# Editing a minibinder against an ACT domain-containing protein

Target, an ACT domain-containing protein: MRQFEVVIENRIGALADVCEVLARAKVNIKAISTELRDGIGIIKVITDDEDVTRKALGNAQLDFSEYEIIPVRLMDRPGELARLARSLANLGIDIESVFMTNRDAGTAEIAFKVSNLNEARKLLK

Starting minibinder: SPKIRKYAEEAMELIKQLPRENQIAHAGILNDLLSGKISKEEARKRVRDRLANSEGLPRDTRYIFMNIAVVMKELVRQMKAES

In silico complex, binder last:
């Protein structure tokens, strides 16, 4: 699973412009957030088709990067995420971002961007 | 031009914050752009490509790459407006 990070100017309509690129490419957004930092915007997005997303962003000549992230299915109840986040911390694994990408029938899919994928995979099986 | 100089100085200030190998690479792109050795489009493409291939770098280094991409976009826009 990949997370894309698109760099944009901090202006009205910049998020809409990126979303329209993805809509024209017919990809679904599974999770999205924005961060503002020193006059620039960072759009963090997870989609249902990573190859099409990469191609669409590249064809639009957008400034972006992408990262491998780890999806984990958790019971949708208090304390489940806290327990997992503590376990990663005890292994010295930094959590750089967290998204809920799906929620159904008492469970949630949580996607983690972490500092050490190989160690995190052992825990997050 | 004062605006071109401003953006070039902003780019160089960001580049100085990078690890040495990344400084050399980005400074090379900036210098080649300003001397006319590469086109505005090629300079933008090289900066986009470096950001796109930054996955293994520390988070703070990747953030600096993102800022350089924004400043280079503004620099190129200003160079086109004044050409």
């Amino acid at each position: 699973m990949r997370q894309f990070e698109v760099v944009i100017e901090n202006r009205i309509g910049a998020l809409a412009d990126v979303c329209e690129v993805l809509a024209r490419a017919k990809v679904n957004i599974k999770a999205i957030s924005t961060e503002l930092r020193d006059g620039i915007g960072i759009i963090k997005v997870i989609t249902d088709d990573e190859d099409v997303t990469r191609k669409a962003l590249g064809n639009a000549q957008l400034d972006f990067s992408e990262y491998e992230i780890i999806p984990v299915r958790l019971m949708d109840r208090p304390g489940e995420l806290a327990r997992l986040a503590r376990s990663l911390a005890n292994l010295g694994i930094d959590i750089e971002s967290v998204f809920m990408t799906n929620r159904d029938a008492g469970t949630a899919e949580i996607a983690f961007k972490v500092s050490n994928l190989n160690e995190a995979r052992k825990l997050l099986k | 031009s004062p605006k071109i100089r401003k953006y070039a100085e902003e780019a160089m200030e960001l580049i100085k914050q990078l690890p040495r190998e990344n400084q050399i690479a980005h400074a090379g792109i900036l210098n080649d752009l300003l001397s006319g050795k590469i086109s505005k489009e090629e300079a933008r493409k090289r900066v986009r490509d470096r950001l796109a291939n930054s996955e293994g770098l520390p988070r703070d280094t990747r953030y600096i790459f993102m800022n350089i991409a924004v400043v280079m976009k503004e620099l190129v826009r200003q160079m086109k407006a004044e050409s």

All structures here were modelled, and every effect on binding was computed rather than measured in an experiment.

## Helix 3 and the middle of helix 4

The first candidate changed the binder's arginine 44 to tryptophan, arginine 48 to methionine and leucine 51 to tryptophan. Predicted binding was greatly reduced, and no reliable complex emerged. Arg44 had formed a salt bridge with target Asp63, while Arg48 and Leu51 lay against that same residue. Removing both positive charges beside an acid, while adding bulk, probably suited this patch poorly.

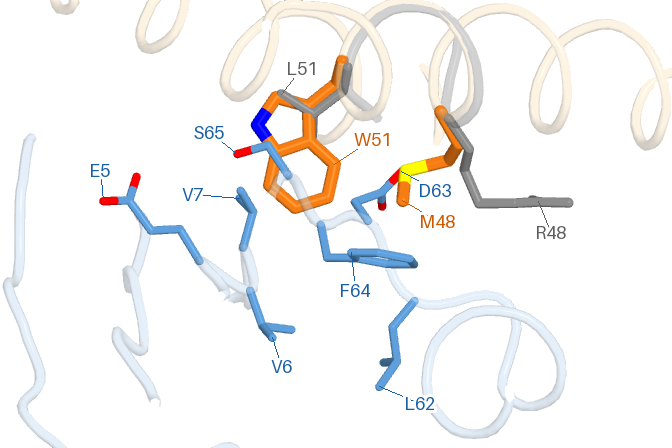
Leucine 51 to tryptophan and arginine 48 to methionine, overlaid on the earlier pose near target Asp63, Phe64 and Ser65, with old side chains gray, new ones orange and target residues blue. In every panel, a dashed line is a polar contact in that particular model; some don't hold up in repeat predictions, and the text doesn't count them.

Methionine 66 to glutamine came with asparagine 67 to histidine, and computed binding went up. Gln66 kept methionine's packing on target Val7 and Ile42, and its amide added hydrogen bonds to target Glu5 and Arg37. His67 settled against target Ile40, although binder Tyr63 lost most of its contacts. Either edit could have supplied the gain, and both passed into the new incumbent, the best design so far.

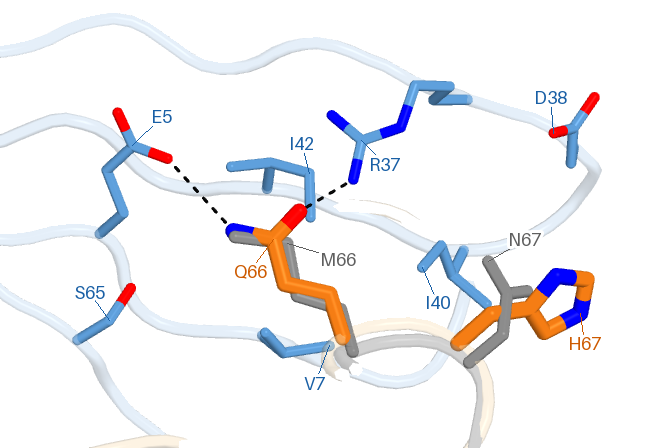
Methionine 66 to glutamine and asparagine 67 to histidine, near target Glu5, Val7, Arg37 and Ile40.

Arginine 48 to asparagine, with arginine 62 to lysine, scored far below the incumbent and left the placement uncertain. Arg62 had packed against target Tyr67, hydrogen-bonded to it and formed a salt bridge with target Glu96. Lysine keeps the charge but lacks arginine's flat, multi-donor tip. Asparagine may also have been too short to replace Arg48.

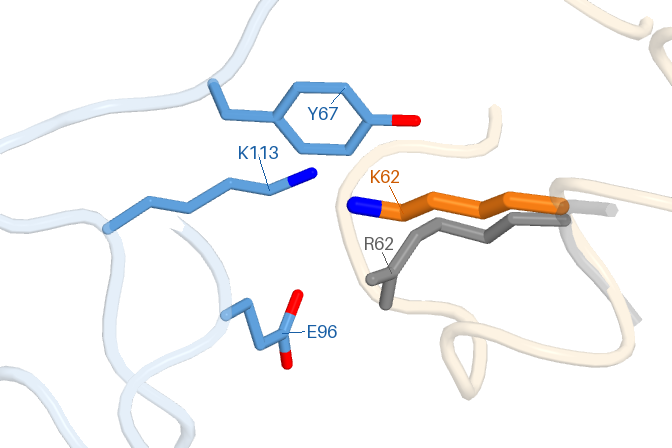
Arginine 62 to lysine, overlaid on the earlier pose beside target Tyr67, Glu96 and Lys113.

## The loop and the length of helix 4

The next candidate combined glutamate 55 to glutamine, tyrosine 63 to tryptophan and glutamate 74 to phenylalanine. Computed binding went down sharply. Neutral Gln55 lost the salt bridge to target Arg2, and its backbone partner shifted from target Glu68 to Glu66. Trp63 and Phe74 added packing, but binder Gln66 and Lys73 lost polar links to target Arg37 and Glu9, respectively. The polar losses plausibly outweighed the extra packing.

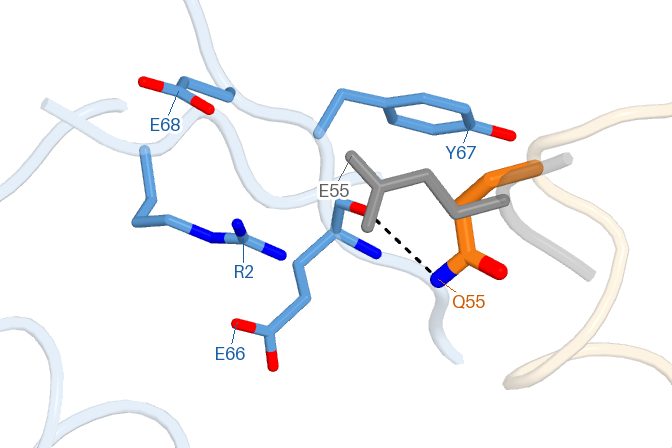
Glutamate 55 to glutamine, near target Arg2, Glu66, Tyr67 and Glu68.

With arginine 59 to leucine, tyrosine 63 to phenylalanine and alanine 69 to leucine, predicted binding was severely reduced. No dependable arrangement was found. Leucine could not replace Arg59's salt bridge to target Asp94, and it may have crowded target Asp63 where the small Ala69 had fitted.

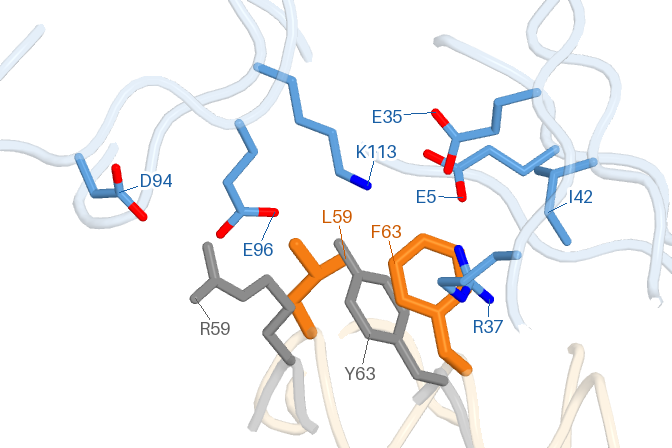
Tyrosine 63 to phenylalanine and arginine 59 to leucine, overlaid on the earlier pose near target Arg37 and Asp94.

Arginine 44 to phenylalanine, arginine 59 to methionine and tyrosine 63 to tryptophan together scored far below the incumbent. The binder's position was again unresolved. The edits removed the charges that had paired with target Asp63 and Asp94, a likely cost because hydrophobic side chains offer carboxylates no such partner.

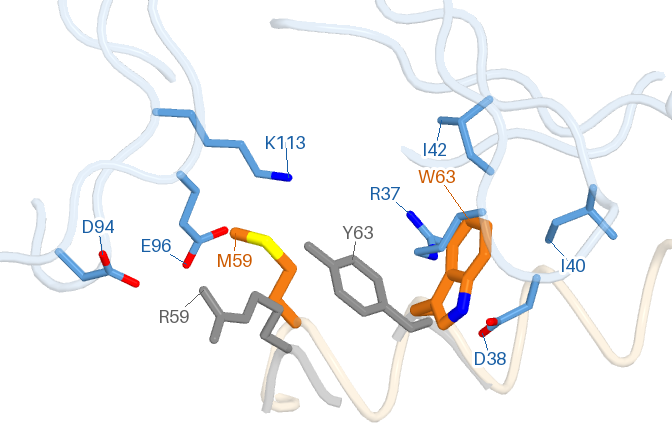
Tyrosine 63 to tryptophan and arginine 59 to methionine, overlaid on the earlier pose near target Arg37, Ile40 and Asp94.

Another candidate carried glutamine 66 to alanine, histidine 67 to lysine and glutamine 78 to glutamate. Its computed binding went down. Ala66 still touched target Val7 but no longer reached Glu5, Arg37 or Ile42. Lys67 gained a salt bridge to target Asp38, and binder Tyr63 recovered its original contacts, apparently without making up for the shorter side chain. Binder position 78 had no lasting contact either way.

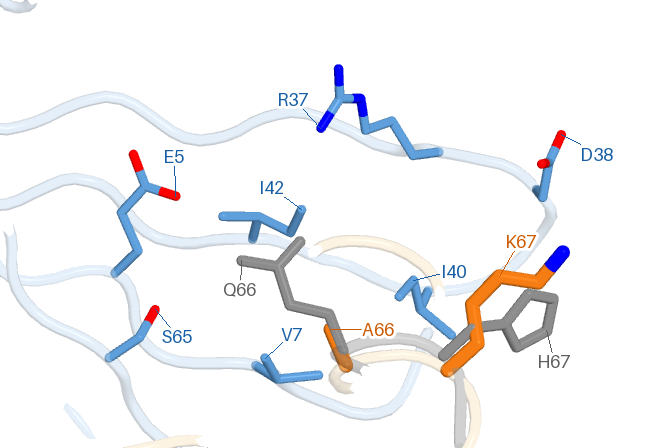
Glutamine 66 to alanine and histidine 67 to lysine, near target Glu5, Val7, Asp38 and Ile42.

Predicted binding was reduced when arginine 59 to tyrosine accompanied tyrosine 63 to tryptophan. Tyr59 gave up the salt bridge to target Asp94 and only grazed the surface. Trp63 spread over target Arg37, Asp38, Ile40 and Ile42, while binder Gln66 lost its hydrogen bond to target Arg37. Broader aromatic contact again seemed a poor trade for polar pairing.

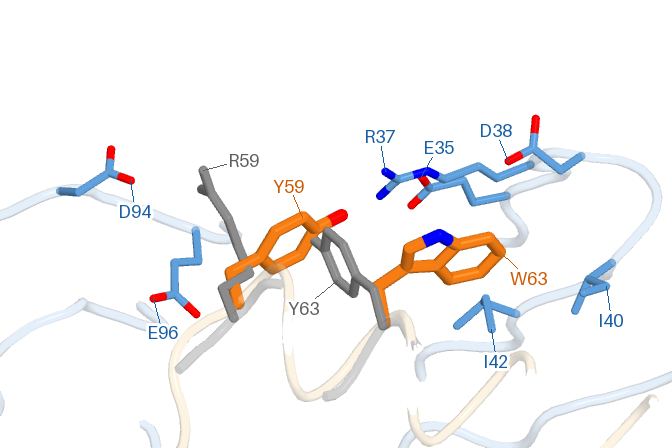
Tyrosine 63 to tryptophan and arginine 59 to tyrosine, near target Arg37, Ile40, Ile42 and Asp94.

Serine 54 to valine, histidine 67 to asparagine and glutamate 74 to lysine were tried together, and predicted binding was improved. Val54 packed on target Tyr67, which serine had scarcely reached. The restored Asn67 hydrogen-bonded to target Asp38. Lys74 made little contact but removed a negative charge near target Glu9, probably easing repulsion. Binder Leu51 also gained a backbone hydrogen bond to target Ser65. No edit's share could be separated, and this candidate became the incumbent.

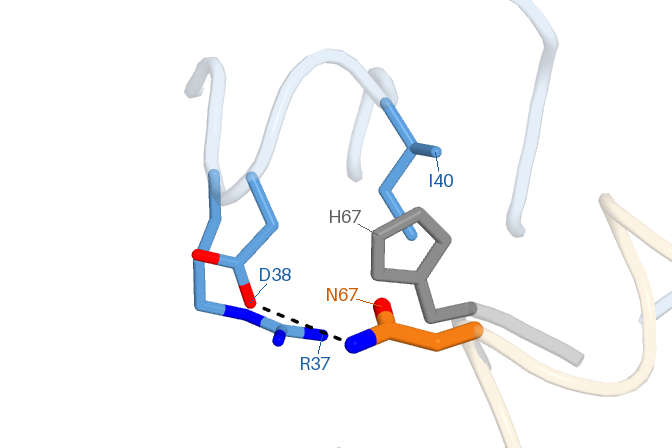
Histidine 67 to asparagine, beside target Arg37, Asp38 and Ile40.

## Across the target's strands

Arginine 48 to tryptophan, tyrosine 63 to tryptophan and lysine 73 to arginine sent computed binding down steeply. Trp48 hydrogen-bonded to the backbone of target Phe64, Trp63 reached target Ile40, and Arg73 formed a salt bridge with target Asp63. Binder Gln66 lost its bond to target Glu5, but the contacts did not readily explain so large a drop.

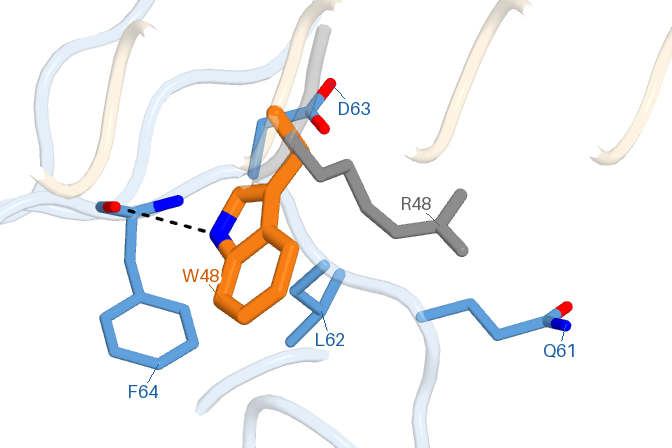
Arginine 48 to tryptophan, beside target Gln61, Asp63 and Phe64.

After aspartate 49 to glutamate and glutamine 66 to methionine, predicted binding was essentially unchanged, and the incumbent stayed. Neither acid at binder position 49 held a steady contact. Met66 exchanged glutamine's hydrogen bonds for packing on target Ile42, suggesting that this mixed polar and hydrophobic pocket accepted either chemistry.

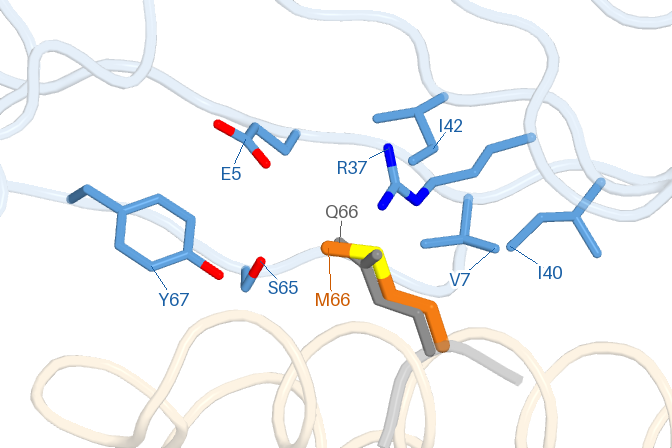
Glutamine 66 to methionine, near target Glu5, Val7, Arg37 and Ile42.

The candidate with leucine 51 to proline, asparagine 67 to glutamine and arginine 77 to phenylalanine scored far below the incumbent, without a trustworthy complex. Proline may have distorted helix 3 where Leu51 met target Asp63, Phe64 and Ser65. Phenylalanine could not keep Arg77's salt bridge to target Glu9, and the longer Gln67 may have fitted target Asp38 differently.

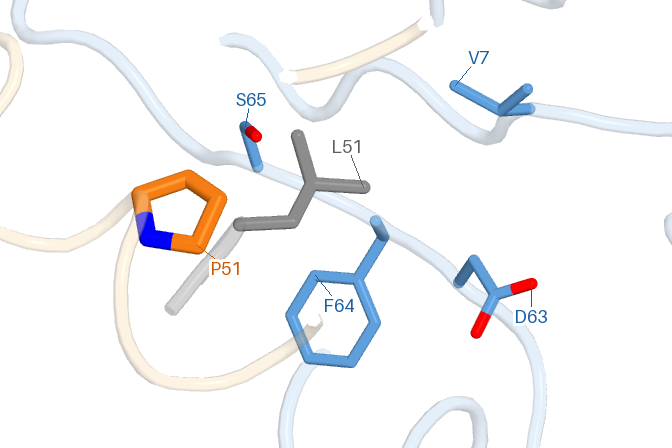
Leucine 51 to proline, near target Asp63, Phe64 and Ser65.

## Around target Tyr67 and Arg37

For leucine 51 to isoleucine, glutamate 55 to leucine and arginine 62 to phenylalanine, predicted binding was greatly reduced. The model could not place the binder with confidence. Glu55 and Arg62 had both touched target Tyr67 while pairing with target Arg2 and Glu96, respectively. Hydrophobic replacements could at best preserve the packing, and beta-branched isoleucine is less suited to a helix than leucine.

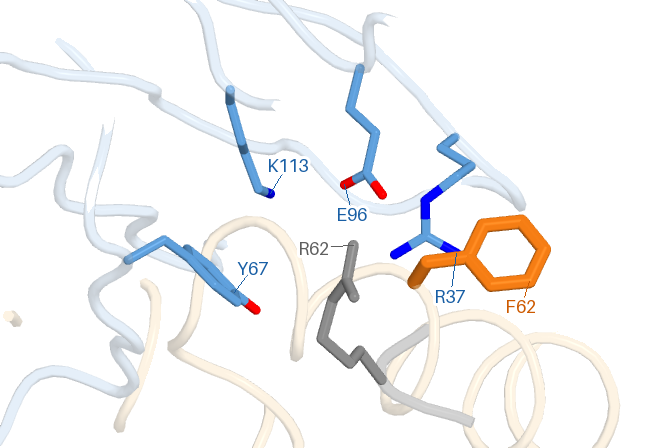
Arginine 62 to phenylalanine, overlaid on the earlier pose near target Tyr67, Glu96 and Lys113.

Computed binding went down heavily with arginine 62 to tyrosine and lysine 73 to histidine, and no convincing complex formed. Lys73 had only brushed the target, so losing Arg62's hold on target Tyr67 and Glu96 was the likelier cause, even though arginine had sat near the like-charged target Lys113.

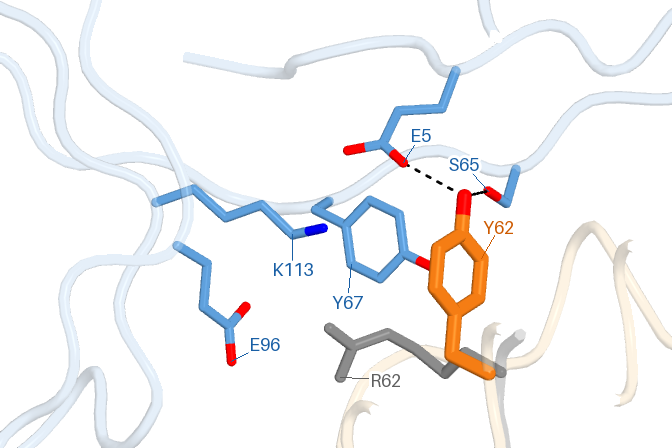
Arginine 62 to tyrosine, near target Tyr67, Glu96 and Lys113.

Glutamine 66 to methionine, paired with asparagine 67 to histidine, left predicted binding about unchanged, so neither was kept. Hydrogen bonds to target Glu5, Arg37 and Asp38 gave way to packing on target Asp38, Ile40 and Ile42. The two kinds of contact again appeared roughly interchangeable here.

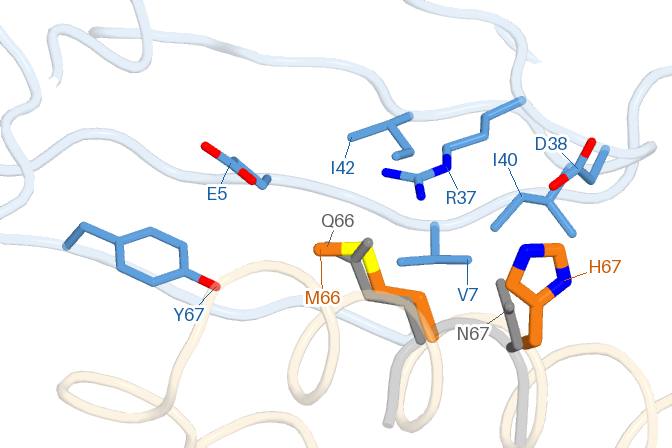
Glutamine 66 to methionine and asparagine 67 to histidine, near target Val7, Asp38, Ile40 and Ile42.

A candidate bearing glutamate 55 to methionine, tyrosine 63 to phenylalanine and glutamine 66 to asparagine scored far below the incumbent. Met55 still lay on target Tyr67 but lost the links to Arg2 and the Glu68 backbone. Phe63 kept packing on target Arg37. The shorter Asn66 lost glutamine's hydrogen bonds, apparently without methionine's compensating reach.

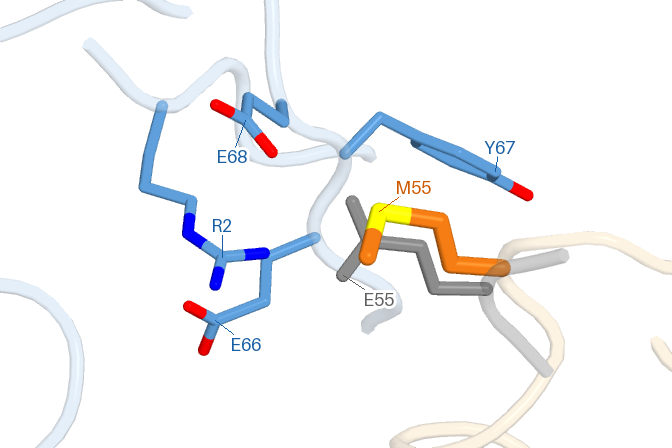
Glutamate 55 to methionine, beside target Arg2, Tyr67 and Glu68.

## The complete interface

The best design came from the ninth candidate and scored far above the start, with a confidently modelled interface. Its net edits were serine 54 to valine, methionine 66 to glutamine and glutamate 74 to lysine.

Final sequence: SPKIRKYAEEAMELIKQLPRENQIAHAGILNDLLSGKISKEEARKRVRDRLANVEGLPRDTRYIFQNIAVVMKKLVRQMKAES

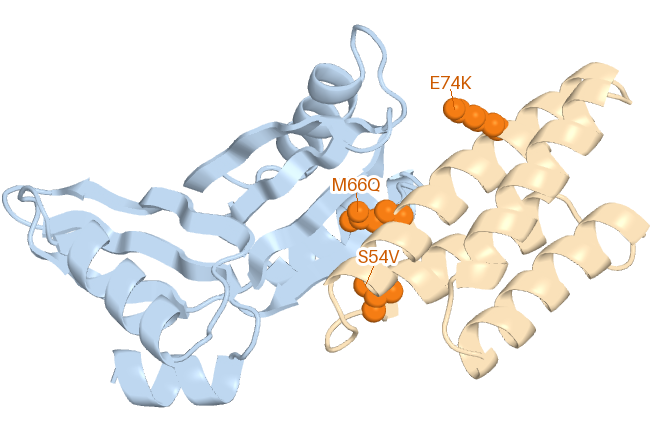
The final complex, with the target pale blue, the binder pale orange and side chains differing from the start as orange spheres.

The predictions favored a binder that matched the charges around the target's strands: Arg44 for target Asp63, Glu55 for target Arg2, Arg59 for target Asp94, Arg62 for target Glu96 and Tyr67, and Arg77 for target Glu9. Binder Arg48, Leu51, Tyr63, Ala69 and Val70 supplied packing. Because edits always came in groups, each position's importance remained an inference.

They also favored a long, flexible glutamine or methionine at binder position 66, and asparagine or histidine at 67. A small hydrophobic residue at 54 and a lysine replacing the acid at 74 belonged to the best combination. Changes to avoid, by these predictions, were trading salt bridges for hydrophobic bulk, shortening residue 66, and replacing Arg48, Leu51, Arg62 or Tyr63, since every candidate that did so scored below its incumbent.